Side-chain swaps in a minibinder for a clostridial RNA-binding protein

The target is an RNA-binding protein from Clostridia, or possibly one domain of it.

Target sequence: MTGKLALSKAGHDKDKLYLIVKEEQDMVYLADGRKRGLLNPKKKNRRHIQVIHEGVSEEELERFFQNPAWADTQIRERIELFNRRMKPE

Starting minibinder sequence: MKDPEKLIKEKAKEMKDQLKPLGRSGLSEERAALAAYILFDLLVRRARRAMGGDEKLTKKLKKKLMKVIKKMMSQKVTELVKKKIAKS

Folding the sequences together gives this model.
């Protein structure tokens, strides 16, 4: 699931979207390109997120570490692109 | 035929280049360790696939990347990364 988007299902950040930057057995690391940038990801239990089958490849994610400020912009744009497709006009 | 020694050297160079901004960012040791751990995992998984899942070559790669972390990061950050790898 690394590189896919995730929707928070619980907690203070319920309904917020993130990019999954790492998966462990029961936990995931999440970045939003804002308060939780690539270098400051949020850790959540995987039971508290819904995986969305869109995002970035692992190759793209590797390139994010070459320029974290640019990466945070990319993460914000991918989340916004998904939000626009989900909202009817 | 793909040369696994060349691939290992390339991933080590990538790690070194990507750790430079991390060491200069002013991150706390815990944040730096988490970022280095995530990068380590990404590089290993991609290279392991390219090496056909060869366990011996993957172990060699992991050792090389850990040497890069030891060289580029503080002793405290390196120990934190090792702990994260061991818990994963």
């Amino acid at each position: 699931m690394t590189g896919k988007l995730a929707l928070s299902k619980a907690g203070h950040d319920k309904d917020k979207l993130y990019l999954i930057v790492k998966e462990e057995q029961d936990m995931v690391y999440l970045a939003d390109g804002r308060k939780r940038g690539l270098l400051n990801p949020k850790k959540k239990n995987r039971r508290h997120i819904q995986v969305i089958h869109e995002g970035v490849s692992e190759e793209e994610l590797e390139r994010f570490f070459q320029n974290p400020a640019w990466a945070d912009t990319q993460i914000r744009e991918r989340i916004e692109l998904f939000n626009r497709r989900m909202k009817p006009e | 035929m793909k040369d696994p020694e060349k691939l290992i050297k390339e991933k080590a160079k990538e790690m070194k280049d990507q750790l430079k901004p991390l060491g200069r960012s002013g991150l706390s040791e815990e944040r730096a360790a988490l970022a280095a751990y995530i990068l380590f995992d990404l590089l290993v998984r991609r290279a392991r696939r390219a090496m056909g899942g060869d366990e011996k070559l993957t172990k060699k790669l992991k050792k090389k990347l850990m040497k890069v972390i030891k060289k580029m990061m503080s002793q405290k950050v390196t120990e934190l990364v090792k702990k994260k790898i061991a818990k994963s």

All structures and binding outcomes described here are computed predictions, not measurements.

The first variant changes binder aspartate 41 to serine. Asp41, in the second helix, rests against target Lys22 and forms a salt bridge with it. In terms of predicted binding, the swap is an improvement, and the variant becomes the working design. Ser41 still touches the lysine without pairing charges. The salt bridge is evidently dispensable, perhaps because a carboxylate pays more than a hydroxyl to shed its water.

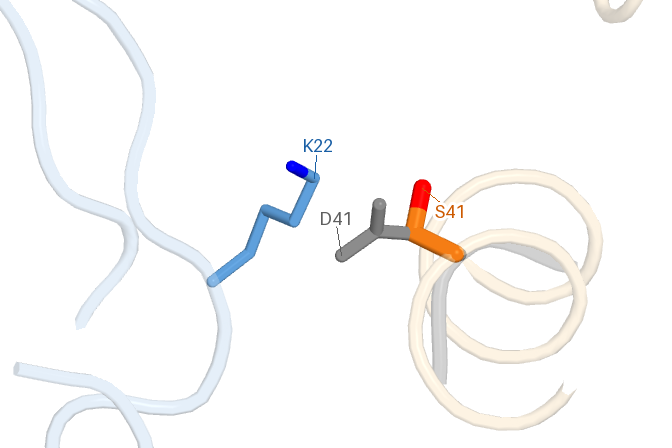
Aspartate 41 to serine beside target Lys22, with the old side chain in gray, the new one in orange and target residues in blue. Only one of the repeated predictions is pictured each time, with dashes for its possible hydrogen bonds; a bond that most other predictions lack is treated as absent in the text.

One turn back along the helix, binder isoleucine 38 is changed to serine. Ile38 nestles against target Val21, Lys22 and Phe65. According to the prediction, this variant binds far worse than the working design, and no reliable bound structure emerges. A small polar side chain probably leaves this largely hydrophobic patch uncovered.

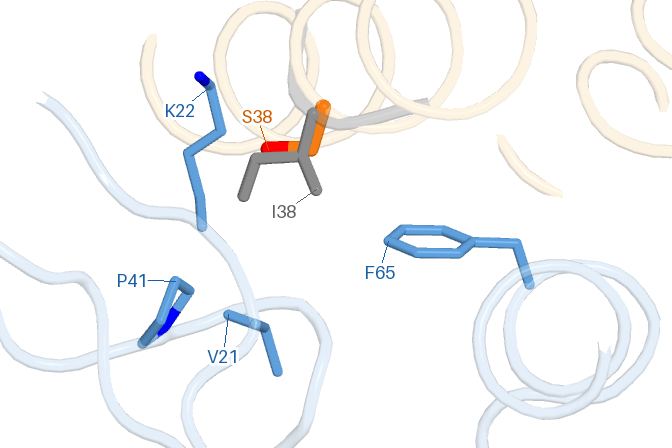
Isoleucine 38 to serine, overlaid on the earlier pose, with target Val21, Lys22, Pro41 and Phe65.

Another swap in the second helix takes binder leucine 34 to glutamate. Leu34 lies against the rings of target Tyr29 and Pro41. For predicted binding, the swap is very harmful, and the binder's placement becomes uncertain. The rings offer a nonpolar surface, which would poorly compensate a buried charge.

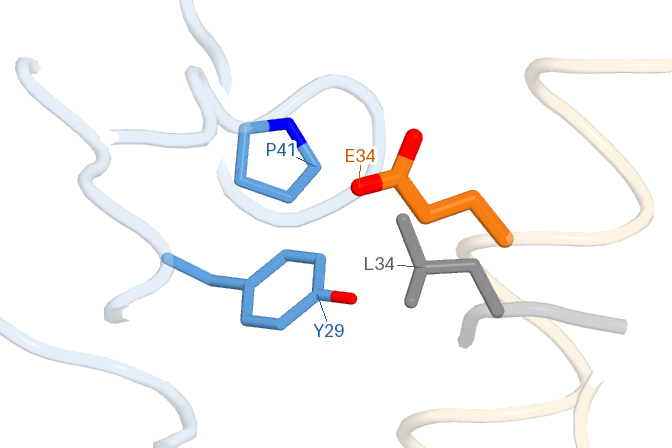
Leucine 34 to glutamate, with target Tyr29 and Pro41.

The next variant changes binder leucine 34 to tyrosine and returns serine 41 to aspartate. The leucine contacts target Tyr29 and Pro41, and the serine contacts target Lys22. Predicted recognition of the target is much poorer than in the working design, with no dependable pose. Tyrosine may be too bulky here, but the variant also undoes a favorable swap, so the blame cannot be cleanly divided.

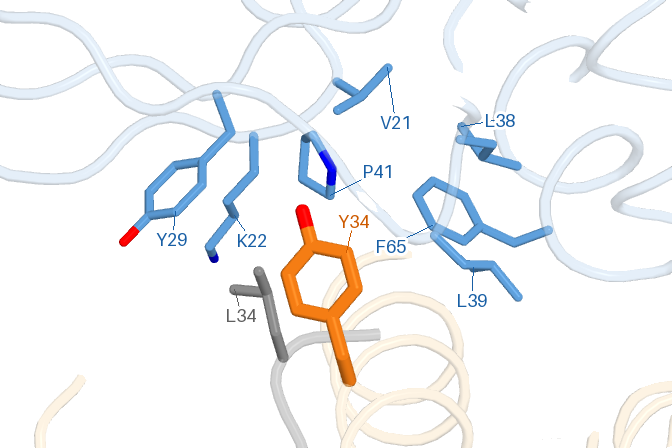
Leucine 34 to tyrosine, with target Val21, Lys22, Tyr29, Leu38, Leu39, Pro41 and Phe65.

Binder leucine 39, which sits in the second helix against target Phe65, is changed to lysine. Once this swap is made, the modelled interaction is severely undermined, and the arrangement of the two proteins is left in doubt. A flexible, charged side chain is probably a poor substitute for leucine against an aromatic ring.

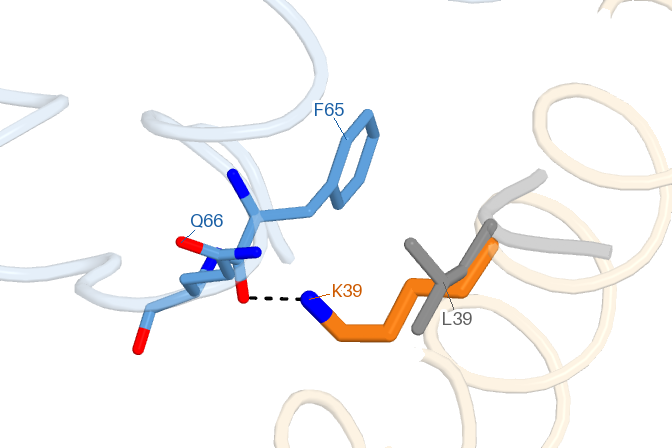
Leucine 39 to lysine, with target Phe65 and Gln66.

Binder leucine 34, the partner of target Tyr29 and Pro41, is now changed to glycine. The resulting binder is a much weaker predicted hit than the working design and has no convincing pose. Glycine offers no side chain to cover the rings, and it may also loosen the helix.

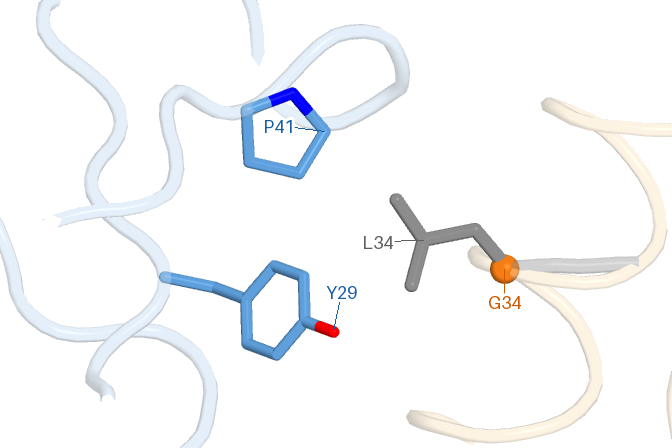
Leucine 34 to glycine, overlaid on the earlier pose, with target Tyr29 and Pro41.

Near the start of the second helix, binder arginine 31 is changed to valine. In the working design, the arginine leans on Asn40 in a target loop. In terms of predicted binding, this is a large step backward, and no trustworthy complex results. Valine probably lacks the reach and polarity to engage the asparagine.

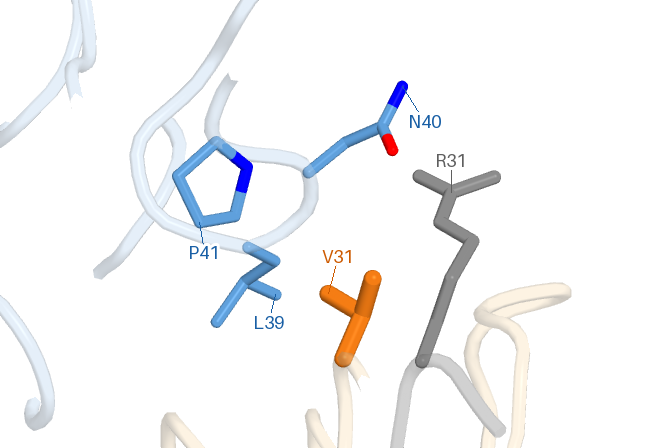
Arginine 31 to valine, with target Leu39, Asn40 and Pro41.

In the first helix, binder lysine 11 is changed to tyrosine. Lys11 forms a salt bridge with target Glu62. The prediction has this variant binding far worse than the working design, with its position unresolved. Tyrosine cannot supply the positive charge, which may matter especially because the binder's own Glu14 lies close to the same target glutamate.

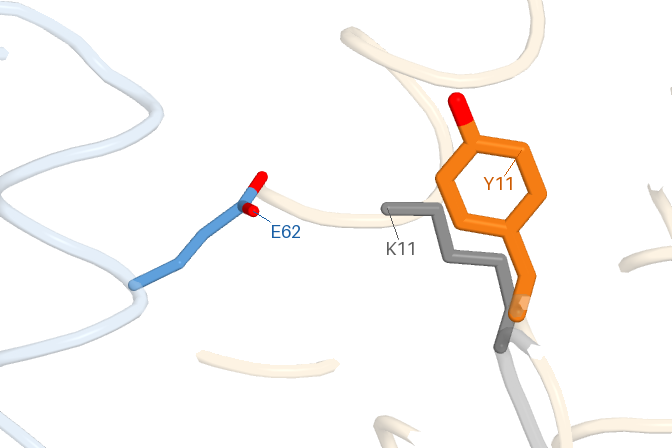
Lysine 11 to tyrosine, with target Glu62.

Farther along the first helix, binder leucine 22 is changed to isoleucine. Leu22 touches Leu39 in a target loop. For predicted binding, the swap is strongly beneficial, and the variant becomes the working design, retaining Ser41. Ile22 keeps the contact with target Leu39, while neighboring binder Pro21 now meets target Pro68. Moving the side chain's branch closer to the backbone may seat this end of the helix better, although one added contact hardly explains so large a gain.

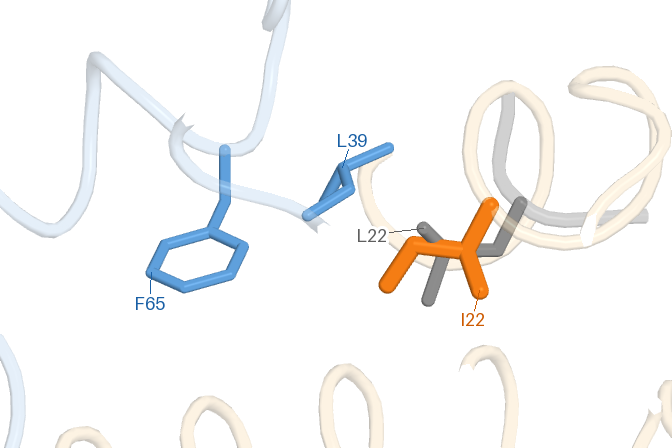
Leucine 22 to isoleucine, with target Leu39 and Phe65.

The following variant changes binder serine 25 to asparagine and tyrosine 37 to phenylalanine. Ser25, in the first helix, only grazes target Leu39. Tyr37, in the second, lies along target Lys22 and hydrogen bonds to target Glu24. Modelled recognition is much poorer than in the working design. Asn25 makes fuller contact with the leucine and Phe37 stays on the lysine, but the hydrogen bond disappears, and binder Leu42 loses touch with target Phe65. The missing hydroxyl is a plausible cause, though the asparagine could also be shifting the binder.

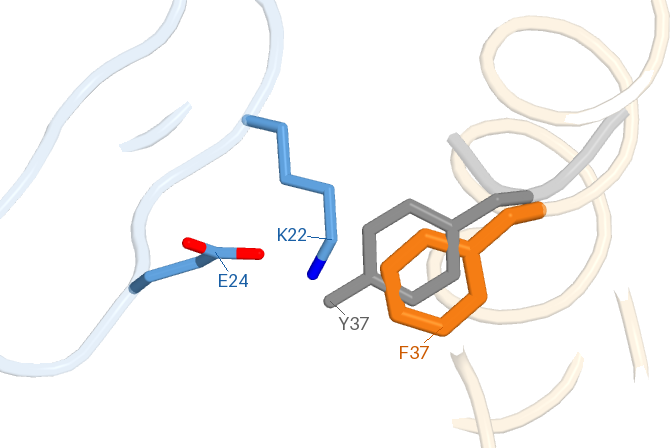
Tyrosine 37 to phenylalanine, with target Lys22 and Glu24.

Two swaps in the second helix take binder alanine 35 to lysine and leucine 39 to phenylalanine. Ala35 just brushes target Leu39 and Phe65, while binder Leu39 rests on that same phenylalanine. Once both are made, the predicted interaction is badly undermined, and no pose is credible. Both enlarge side chains at a hydrophobic site and one adds a charge, so crowding is plausible, but either swap could be responsible.

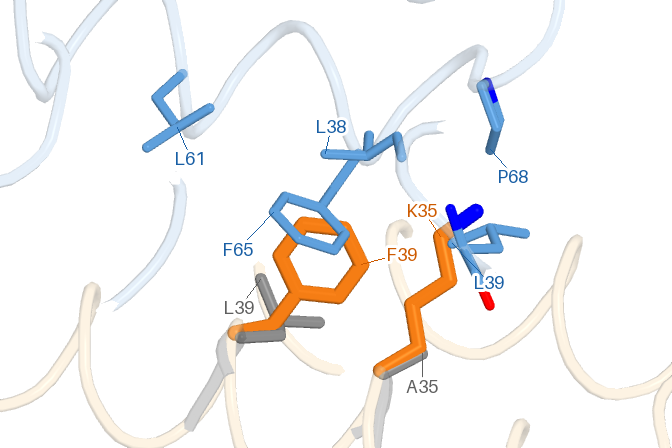
Alanine 35 to lysine and leucine 39 to phenylalanine, overlaid on the earlier pose, with target Leu38, Leu39, Leu61, Phe65 and Pro68.

Later in the second helix, binder arginine 46 is changed to tyrosine. Arg46 contacts Glu58, Glu59 and Glu62 on a target helix and forms a salt bridge with Glu62. This binder is a far weaker predicted hit than the working design and cannot be placed reliably. A large, rigid ring may fit badly among the carboxylates.

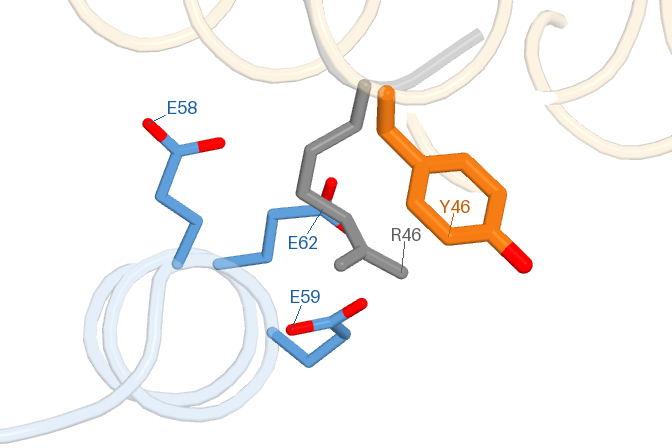
Arginine 46 to tyrosine, with target Glu58, Glu59 and Glu62.

Another variant changes binder arginine 31 to glutamine and arginine 46 to threonine. Arg31 now both touches and hydrogen bonds to target Asn40, and Arg46 lies among the three target glutamates. In terms of predicted binding, the pair is an improvement, and both swaps join Ile22 and Ser41 in the working design. Gln31 keeps the hydrogen bond to Asn40, while Thr46 touches target Glu58 and Glu62 and hydrogen bonds to the latter. Elsewhere, binder Ile38 reaches target Tyr29, binder Ser41 hydrogen bonds to target Lys22, and binder Arg49 gains a salt bridge to target Glu59. Neither swap can be credited alone, but polar groups of suitable size appear able to replace both charges.

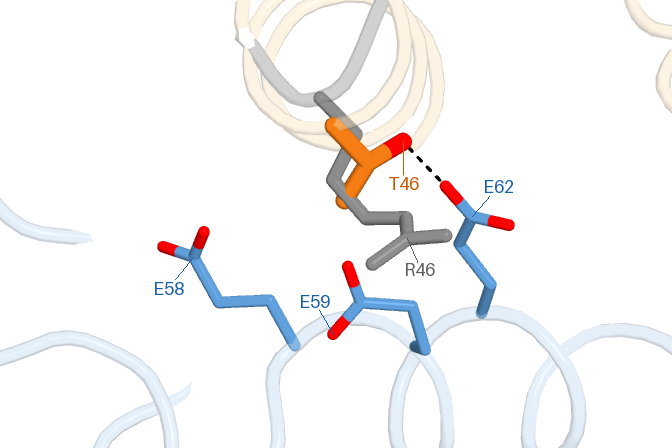
Arginine 46 to threonine, with target Glu58, Glu59 and Glu62.

Binder leucine 34, still against target Tyr29 and Pro41, is changed to isoleucine. According to the prediction, this variant binds about as well as the working design, which keeps its leucine. Ile34 retains the tyrosine contact but loses the proline, and binder Tyr37 gains packing against target Glu24. Together with the earlier swaps here, this suggests a preference for a medium-sized aliphatic side chain, with some freedom in shape.

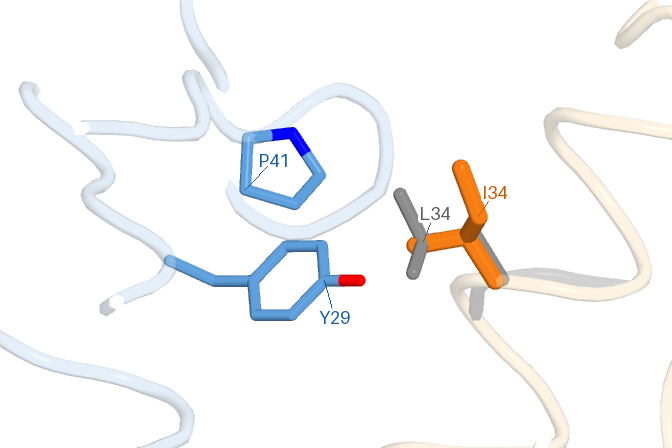
Leucine 34 to isoleucine, with target Tyr29 and Pro41.

A further variant changes binder proline 21 to tyrosine and arginine 49 to histidine. Pro21, in the first helix, touches target Pro68, and Arg49, in the second, forms salt bridges with target Glu58 and Glu59. For predicted binding, the combination is very harmful. Tyr21 contacts target Leu39 as well as Pro68, but His49 finds no lasting partner. Binder Glu14 gains contacts with target Glu62 and Gln66. Meanwhile, binder Gln18 loses its hydrogen bond to the target Glu62 backbone, and binder Leu27 and Ile38 part from target Leu39 and Tyr29, respectively. The lost salt bridges, a shift caused by the tyrosine, or both could be responsible.

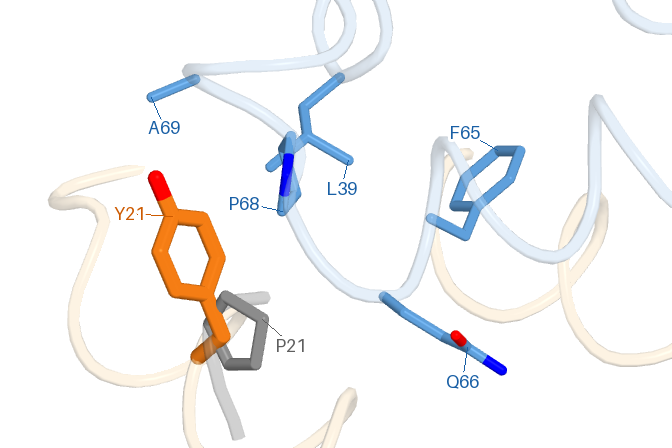
Proline 21 to tyrosine, with target Leu39, Phe65, Gln66, Pro68 and Ala69.

Binder leucine 43, which meets target Glu62 from the second helix, is changed to tyrosine. Predicted recognition is much poorer than in the working design. Tyr43 still touches the glutamate, but binder Ile22 separates from target Leu39, and binder Ile38 from target Tyr29. The larger ring may tilt the binder enough to open these distant contacts.

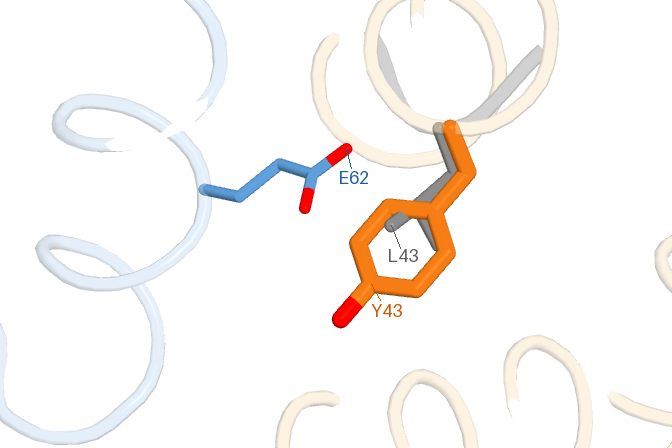
Leucine 43 to tyrosine, with target Glu62.

The best design overall carries leucine 22 to isoleucine, arginine 31 to glutamine, aspartate 41 to serine and arginine 46 to threonine. It is predicted to bind far better than the starting design, and its interface is modelled with confidence.

Final minibinder sequence: MKDPEKLIKEKAKEMKDQLKPIGRSGLSEEQAALAAYILFSLLVRTARRAMGGDEKLTKKLKKKLMKVIKKMMSQKVTELVKKKIAKS

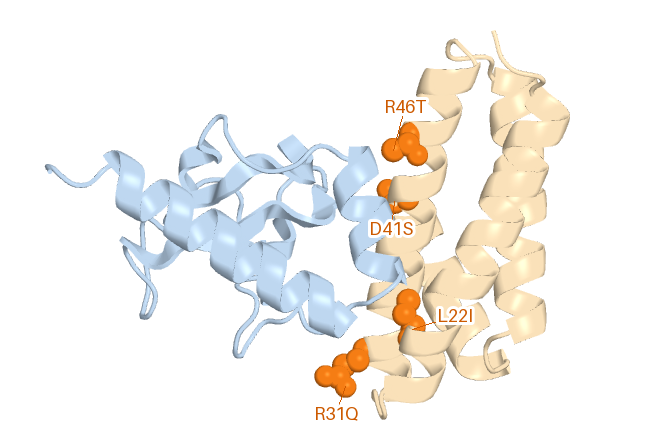
The final complex, with the target in pale blue, the binder in pale orange and the side chains that differ from the start as orange spheres.

For this target, the predictions favor a hydrophobic center built from medium-sized aliphatic side chains. Binder Leu34, or isoleucine in its place, covers target Tyr29, while binder Ile38, Leu39 and Leu42 gather around target Phe65. Beside them, binder Ile22 meets target Leu39, and binder Pro21 meets target Pro68.

Around this center, the predictions favor well-placed polar groups: serine at binder position 41 for target Lys22, glutamine at 31 for target Asn40, and tyrosine at 37 for target Glu24. Facing the target's acidic helix, they favor positive charges at binder positions 11 and 49, with threonine suitable at 46. The evidence for Gln31, Tyr37, Thr46 and Arg49 comes from paired swaps and is less certain. The changes to avoid are charges or very small residues in the hydrophobic center, valine at binder position 31, and tyrosine at 11, 43 or 46.